Researcher: This site mixes arginines and acidic residues with exposed leucines and a tryptophan, so a binder has to cover greasy patches while accommodating the charges beside them. The target is an HI0074 family nucleotidyltransferase substrate binding protein from Negativicutes.

Target sequence: MQKPLGAKKNREAHDSRLHGMTLEQWKILYRIFSRFQNELLWVKLFGSRARGDYKETSDVDLAIASKEDIRTPMQAALDESQLPYTFDLIDYTNQSNKKLQESIDREGIVLWKTNQEGSPIMAKEQITLKWEEYHKALGRLKIALQKEPDADGIYLDATIQRFEFTFELGWKLLKTILDFEGVEVASPRSAIREAWKMHLIRDAEKWLDMQQKRNLTAHTYNESTAKEIYGLIKNEYIGLLEALDQEMEGKEL

Starting minibinder: EERIEELIREAARAYEEAHEALMNAFRSSKDEEDKDALMRALERLDKAFFLIIFELKAELRRR

The two are predicted to dock like this:
């Protein structure tokens, strides 16, 4: 059961775990996968955690396919991770047990996959992780916008930095959703374009303007520009960022 | 150094003007294919802006 803040879901009440692991633990696991991204073709979760009949002490059963034999160093990385689980890593590419292969094919959940261009394709669980990061950043930005700017500008600058971070997470969230749907994007503008075509966002004009203002603040900064941007964030852009968050609450993840 | 910083400000102004011109076309268009092409043009504008800023900031560091 996935439980982003405000999400509609029908499974385990109050449980934020995915397949028995916390979202923070998933971030560690994905970092390990990324260390092998040049060799990995895919990673699947199988066994009791994939089926949902696991115990807290159950192994985390992982199968990999890869260009090179990486099972041993990857198993070592998992064992050294300080995650509180026992990982059982199977090399699907060189596995001769057909019954095991059939079980992995039948029940395996894709955690990592490389597209034809060699780039990773985001798994559905990564959408939830990205949304949680976005939601938290949006909350911190909203709190900052409840106060008036200070005279020396330190609070103003901090608020703009929170906006920039929230915007970055917002377009990365869009990219993650698009990757899951098979649509590759490499820039905020392309993420906005494809998200608009997919109806994930409605106000393309305002999103395009917001992107430009973020580009200006990130690369050229002065006090008069900062005050103008703060006004736009407070009066316009926060609504766009909230609308994306609300759209995610309505989606079945 | 001050001249390079002024060039950076000039590049930012040019970027704002080009963006506004493309957005005026975007607002006036009724054709979704035209809107899509304008959004791709905005992406290329961003890339050009980043390359210009990168080069000017690298020059500033050298001086």
């Amino acid at each position: 059961m996935q439980k982003p803040l405000g999400a509609k879901k029908n499974r385990e009440a109050h449980d934020s775990r995915l397949h028995g692991m916390t979202l923070e633990q998933w971030k560690i696991l994905y970092r390990i996968f990324s260390r092998f991204q040049n060799e990995l073709l895919w990673v699947k979760l199988f066994g009791s955690r994939a089926r949902g009949d696991y115990k807290e002490t159950s192994d985390v059963d992982l199968a990999i396919a890869s260009k090179e034999d990486i099972r041993t160093p990857m198993q070592a990385a998992l064992d050294e991770s300080q995650l509180p689980y026992t990982f059982d890593l199977i090399d699907y590419t060189n596995q001769s047990n057909k019954k095991l292969q059939e079980s992995i094919d039948r029940e395996g959940i894709v955690l990592w996959k490389t597209n034809q261009e060699g780039s990773p394709i985001m798994a559905k669980e990564q959408i939830t992780l990205k949304w949680e990061e976005y939601h938290k950043a949006l909350g911190r930005l909203k709190i900052a916008l409840q106060k008036e700017p200070d005279a020396d500008g330190i609070y103003l600058d901090a608020t703009i930095q929170r906006f920039e971070f929230t915007f970055e997470l917002g377009w990365k969230l869009l990219k993650t959703i698009l990757d899951f749907e098979g649509v590759e994007v490499a820039s905020p503008r392309s993420a906005i374009r494809e998200a608009w075509k997919m109806h994930l966002i409605r106000d393309a004009e305002k999103w395009l303007d917001m992107q430009q203002k973020r580009n200006l603040t990130a690369h050229t900064y002065n006090e008069s520009t900062a005050k103008e941007i703060y006004g736009l964030i407070k009066n316009e852009y926060i609504g766009l960022l909230e609308a994306l968050d609300q759209e995610m609450e309505g989606k079945e993840l | 150094e001050e001249r390079i910083e002024e060039l950076i400000r000039e590049a930012a102004r040019a970027y704002e003007e080009a963006h506004e011109a493309l957005m005026n076309a975007f607002r006036s268009s009724k054709d979704e294919e035209d809107k899509d092409a304008l959004m791709r043009a905005l992406e290329r504008l961003d890339k050009a802006f980043f390359l210009i800023i990168f080069e000017l900031k690298a020059e500033l560091r050298r001086r």

Modeller: All structures and binding outcomes here are computed predictions, not assay measurements. The binder presents two helices and has 63 residues; any residue numbered higher belongs to the target. Each mutant is compared with the parent, the best design so far.

Researcher: Is Y15H/E43R predicted to outperform the parent?

Modeller: No, it underperforms badly, with no reliable pose. In the parent, Y15 lies against Q212, N215 and L216 and hydrogen-bonds to the first two, while E43 bonds to S187 and pairs with R193. Histidine offers less surface, and arginine would face like charges. Either could be responsible.

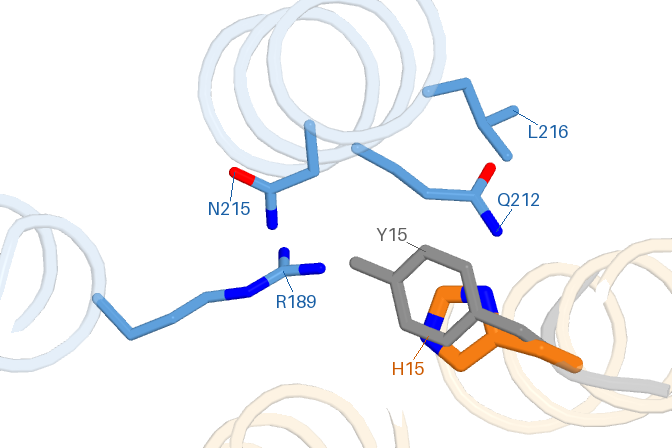
Y15H laid onto the parent's pose near R189, Q212, N215 and L216, with the old side chain gray, the new one orange and target residues blue. These views use one predicted model apiece and draw its polar contacts as dashes; the discussion ignores those that don't recur across predictions.

Researcher: How does predicted affinity change with H19D?

Modeller: It falls. H19, on the first helix, hydrogen-bonds to R189 and rests on Q212. Aspartate forms a salt bridge with R189 and a hydrogen bond to Q212, so the contacts don't explain the drop. Perhaps taking a charge out of water costs more than those bonds repay.

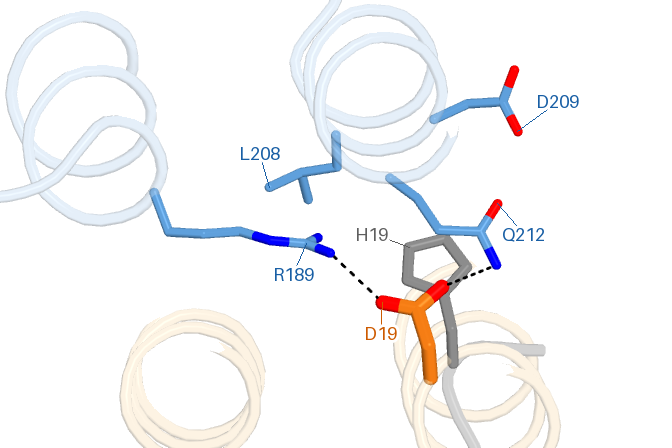
H19D with R189, L208, D209 and Q212.

Researcher: Does H19K retain, exceed or fall short of the parent's predicted binding?

Modeller: It falls far short, and the model cannot place it reliably. Lysine cannot accept a hydrogen bond from R189 as histidine can, and would probably repel it.

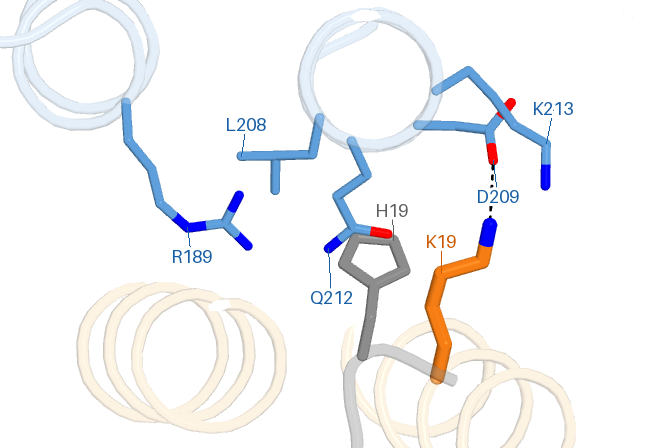
H19K with R189, D209 and Q212.

Researcher: How would H19Y/D46F change modelled engagement?

Modeller: It weakens sharply, leaving no trustworthy pose. D46, on the second helix, pairs with R189 and hydrogen-bonds to N215. Both mutations put bulky rings in place of R189's polar partners, so crowding and lost bonds are both plausible.

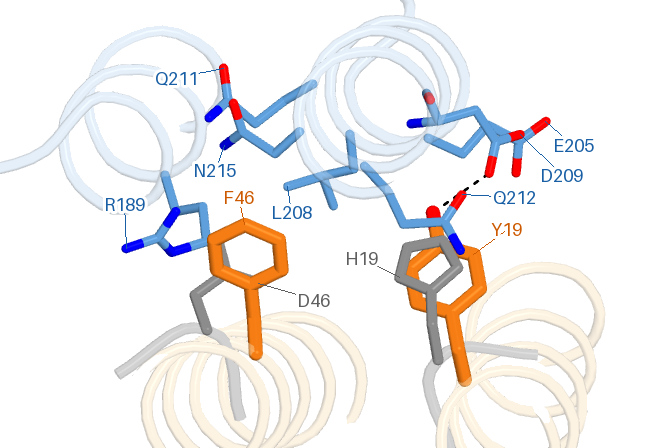
H19Y/D46F with R189, Q212 and N215.

Researcher: If we make M39Q, do we lose predicted affinity?

Modeller: Yes, a great deal, and the pose becomes uncertain. M39 nestles among I192, W196, L208 and R193. Glutamine is similar in length but polar, which suggests this largely greasy patch needs a nonpolar partner.

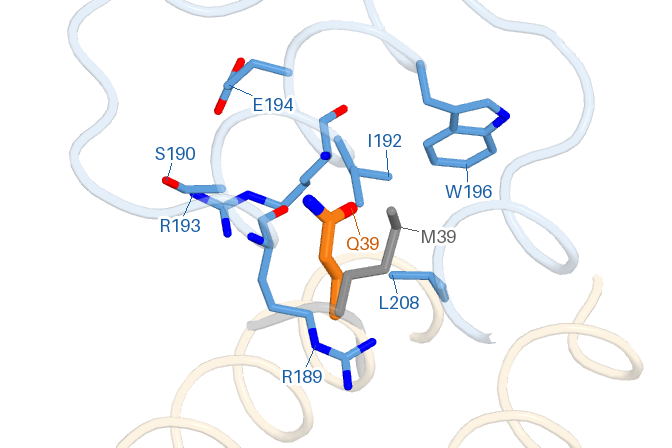
M39Q laid onto the parent's pose near I192, R193, W196 and L208.

Researcher: Does E43D/D46N beat the parent in the predictions?

Modeller: No, it does far worse and has no dependable pose. The changes look mild, but a shorter acid at 43 may miss S187 and R193, and asparagine at 46 lacks the charge that pairs with R189. Their effects can't be separated.

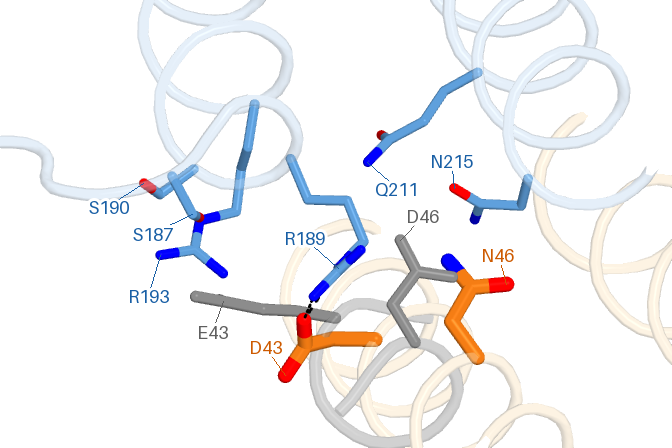
E43D/D46N with S187, R189, R193 and N215.

Researcher: What happens to predicted affinity with M23A/R27I?

Modeller: It drops steeply, and no convincing complex emerges. M23 covers E205 and L208, and R27 forms a salt bridge with E205. The first helix presumably loses both packing and charge pairing at this end.

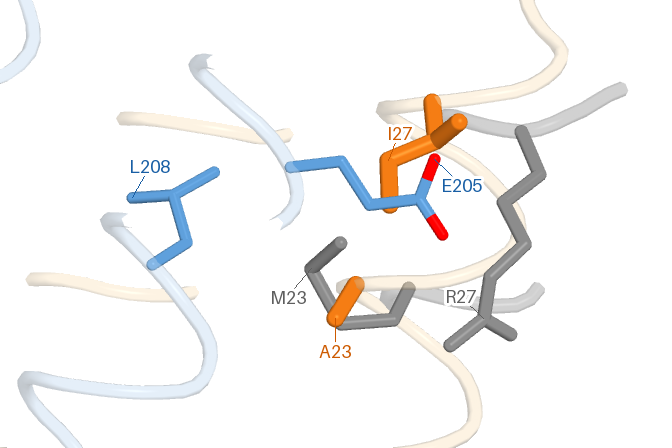
M23A/R27I laid onto the parent's pose near E205 and L208.

Researcher: Where does E16Q/D46L stand against the parent's computed binding?

Modeller: It falls short, and the binder docks differently. E16 rests on L216, whereas Q16 has no lasting contact. L46 sits against D157 and A158, away from R189 and N215. Losing the acid at 46 may release the original pose, though it isn't changed alone.

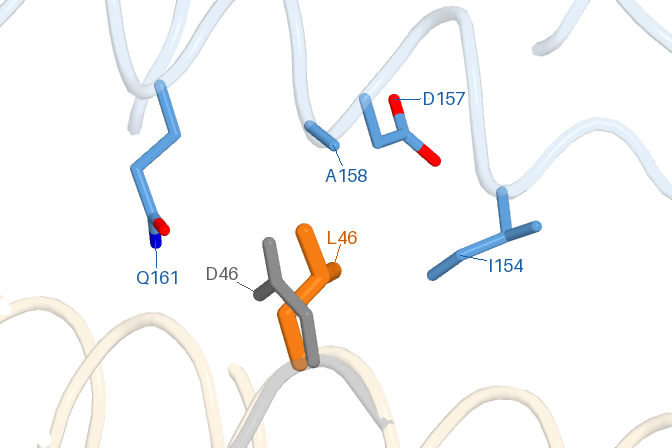
D46L with I154, D157, A158 and Q161, the parent laid onto the mutant's pose.

Researcher: What would R40D do to modelled engagement?

Modeller: It strengthens it, so this becomes the parent. R40, on the second helix, lies against R193, positive beside positive. D40 makes no persistent contact here, and some packing on W196 and L208 is lost, so the likely benefit is relief from repulsion.

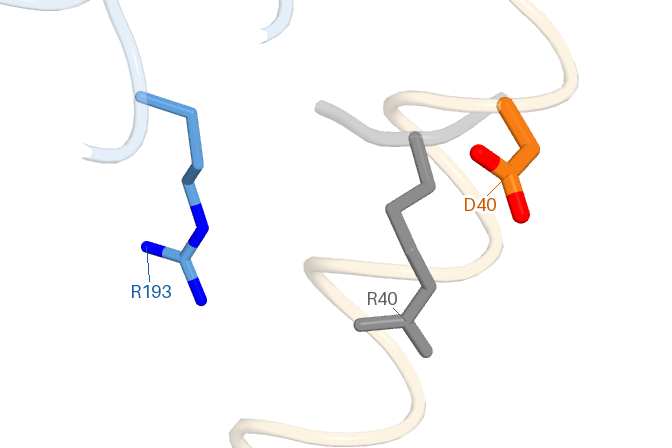
R40D with R193.

Researcher: Does Y15R/D46E cost us predicted affinity?

Modeller: Yes, heavily, with no credible pose. Arginine replaces the ring that covers Q212, N215 and L216. Glutamate keeps the charge at 46 but may be too long to meet R189 in the same way. Either might account for it.

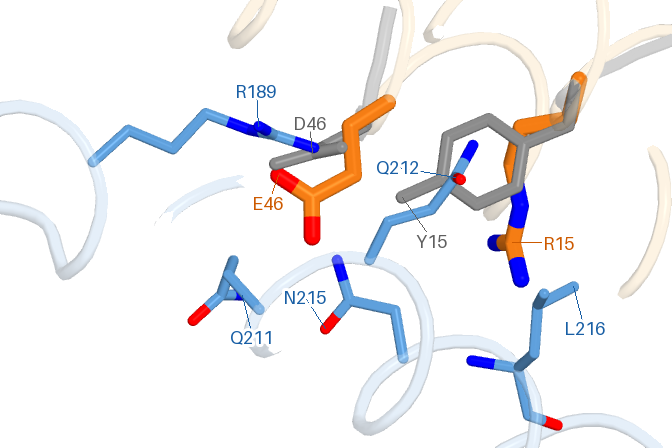
Y15R/D46E laid onto the parent's pose near R189, Q212, N215 and L216.

Researcher: Is A14I/F50K expected to outperform the parent?

Modeller: No, they perform alike, and the parent stays. Position 14 has no stable target contact with either side chain. F50 lies on N215 and H219; K50 keeps H219 but approaches the positive R214. The ring at 50 seems dispensable, unless I14 compensates.

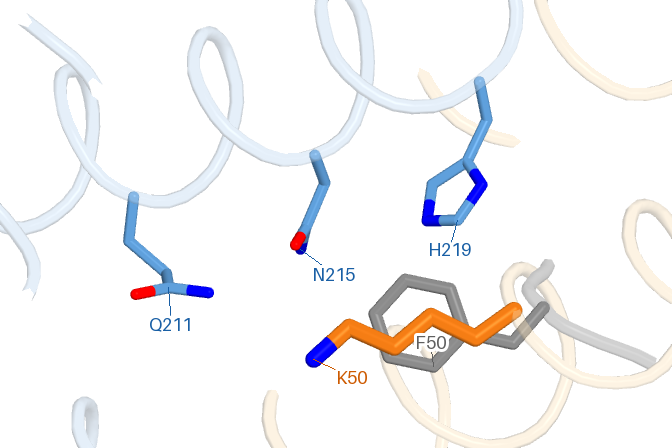
F50K with Q211, N215 and H219.

Researcher: Describe the change in predicted affinity from R9Y/K35E.

Modeller: It falls a long way. R9 has no regular contact, and Y9 only grazes N222. K35 rests on R193, while E35 just brushes W196. The binder's E32 gains a salt bridge with K197, and Y15 loses its backbone hydrogen bond to Q212. These shifts don't explain so large a loss.

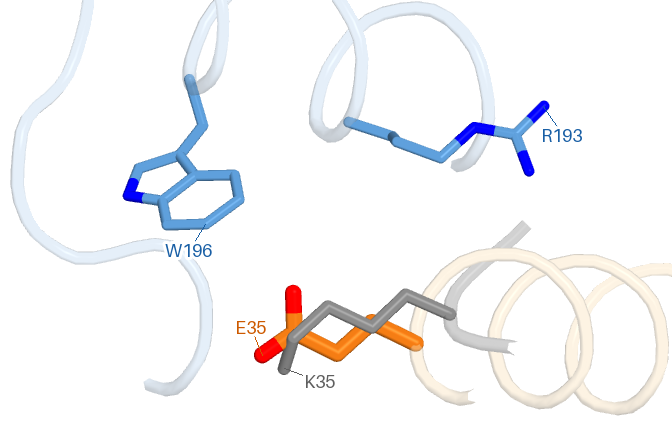
K35E with R193 and W196.

Researcher: Does A12K/M39I retain, exceed or fall short of the parent's modelled binding?

Modeller: It exceeds it, and both mutations carry forward. A12 hardly reaches L216, but K12 extends over L216 and T220 and hydrogen-bonds to T225. I39 stays nonpolar and keeps methionine's current partners, R189, R193 and L208. F26 gains packing on W196 and L208, although D36 loses its salt bridge with R193. Lysine's reach is an attractive explanation, but neither mutation is isolated.

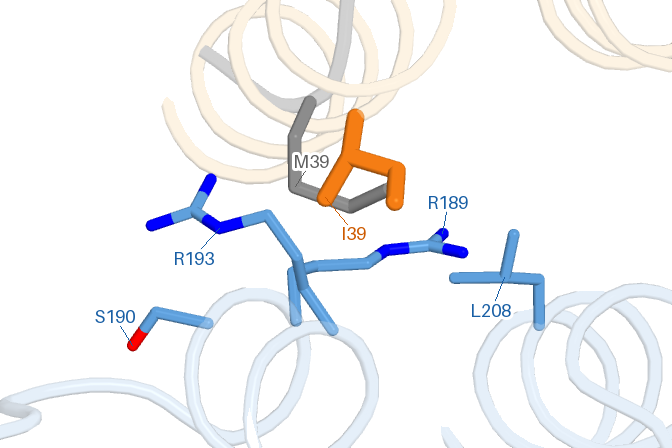
M39I with R189, R193 and L208.

Researcher: How would K12S/H19Q alter predicted engagement?

Modeller: It leaves it about the same, so we keep the parent. S12 trades lysine's contacts for a hydrogen bond to T220. Q19 keeps histidine's bond to R189 and its packing on Q212, and adds a bond to the L208 backbone. Since both charged replacements at 19 fare worse, a neutral hydrogen-bonding side chain seems to suit it.

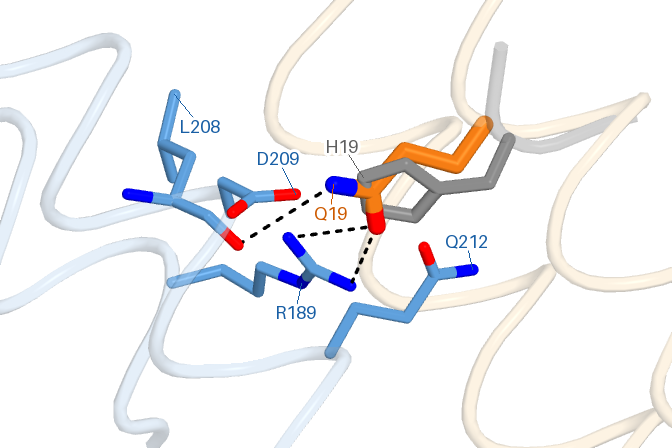
H19Q with R189, L208 and Q212.

Researcher: If we make L42F/F49M, does predicted affinity suffer?

Modeller: No, it is roughly kept, and the parent stands. F42 covers R189 and L208 just as leucine does. At 49, phenylalanine touches L216 and T220, while methionine moves to N215 and H219. Both positions appear to allow some variety in hydrophobic shape.

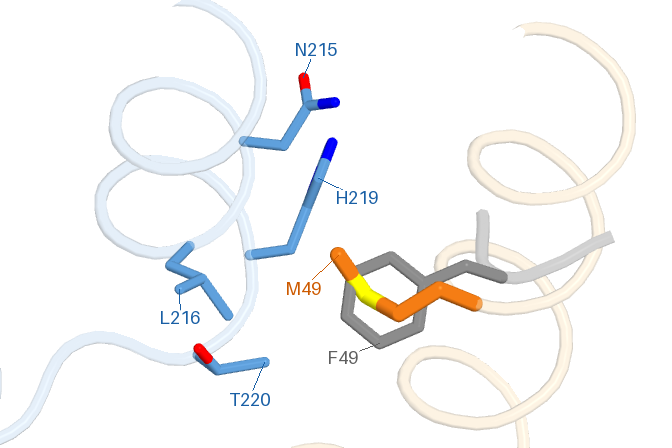
F49M with N215, L216, H219 and T220.

Researcher: Does E32Q/L51A outperform the parent in the model?

Modeller: Yes, and it becomes the parent. E32 forms a salt bridge with K197; Q32 gives that up and lies against W196. Position 51 has no sustained target contact before or after. A neutral amide may suit the tryptophan's surface, or A51 may act through the binder's own helices; the contacts don't settle it.

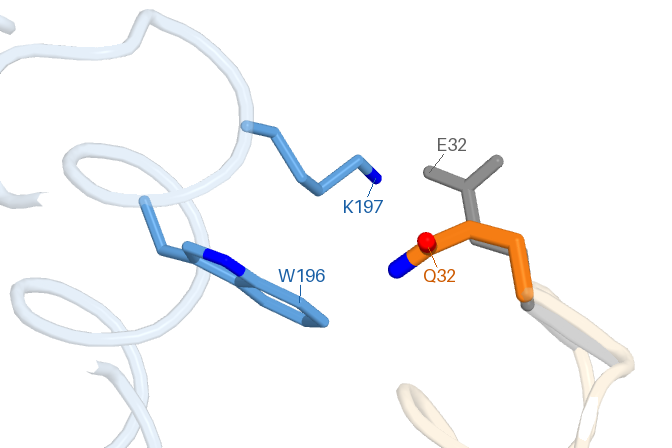
E32Q with W196 and K197.

Researcher: What is the predicted effect of H19L/D46E on affinity?

Modeller: It falls sharply, with no believable pose. Leucine cannot replace H19's hydrogen bond to R189, and the longer acid may disturb D46's bonds to R189 and N215. Both changes affect partners of one arginine, so the blame is unresolved.

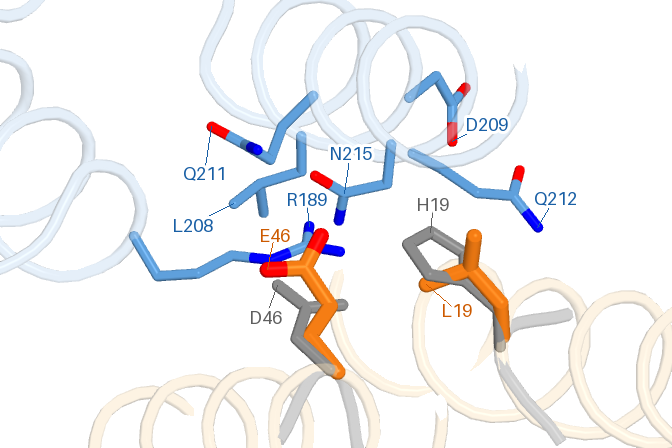
H19L/D46E laid onto the parent's pose near R189, Q212 and N215.

Researcher: Which design is best overall?

Modeller: The one carrying A12K/E32Q/M39I/R40D/L51A. Its predicted binding is far better than the starting design's, and the model is confident in the interface.

Final sequence: EERIEELIREAKRAYEEAHEALMNAFRSSKDQEDKDALIDALERLDKAFFAIIFELKAELRRR

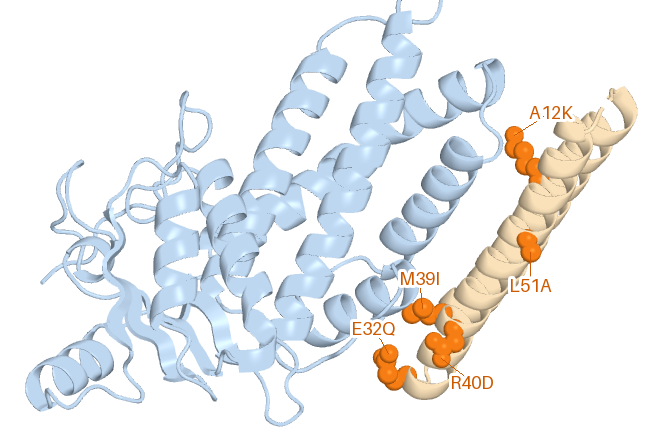
The final complex, with the target pale blue, the binder pale orange and side chains that differ from the start as orange spheres.

Researcher: What does this target want from a binder?

Modeller: The predictions favor polar partners for its arginines, next to nonpolar cover for L208 and W196. R189 takes a neutral hydrogen-bonding residue at 19, histidine or probably glutamine, and aspartate at 46. E43 bonds to S187, and D40 pairs with R193 in the final model. Position 39 needs a hydrophobic side chain, supported by M23, F26 and L42, with Q32 and K35 on W196.

Toward the edges, R27 pairs with E205, Y15 covers Q212 and L216 while bonding to N215, and K12 reaches T225. Positions 12, 42, 49 and 50 look more flexible. The case for keeping Y15, M23, R27, E43 and D46 rests on paired mutations, so it is less certain.

The predictions argue against either charge at 19, a polar residue at 39 and a positive charge at 40 facing R193. They also discourage chasing salt bridges for their own sake: H19D gains one and fares worse, while E32Q/L51A gives one up and fares better.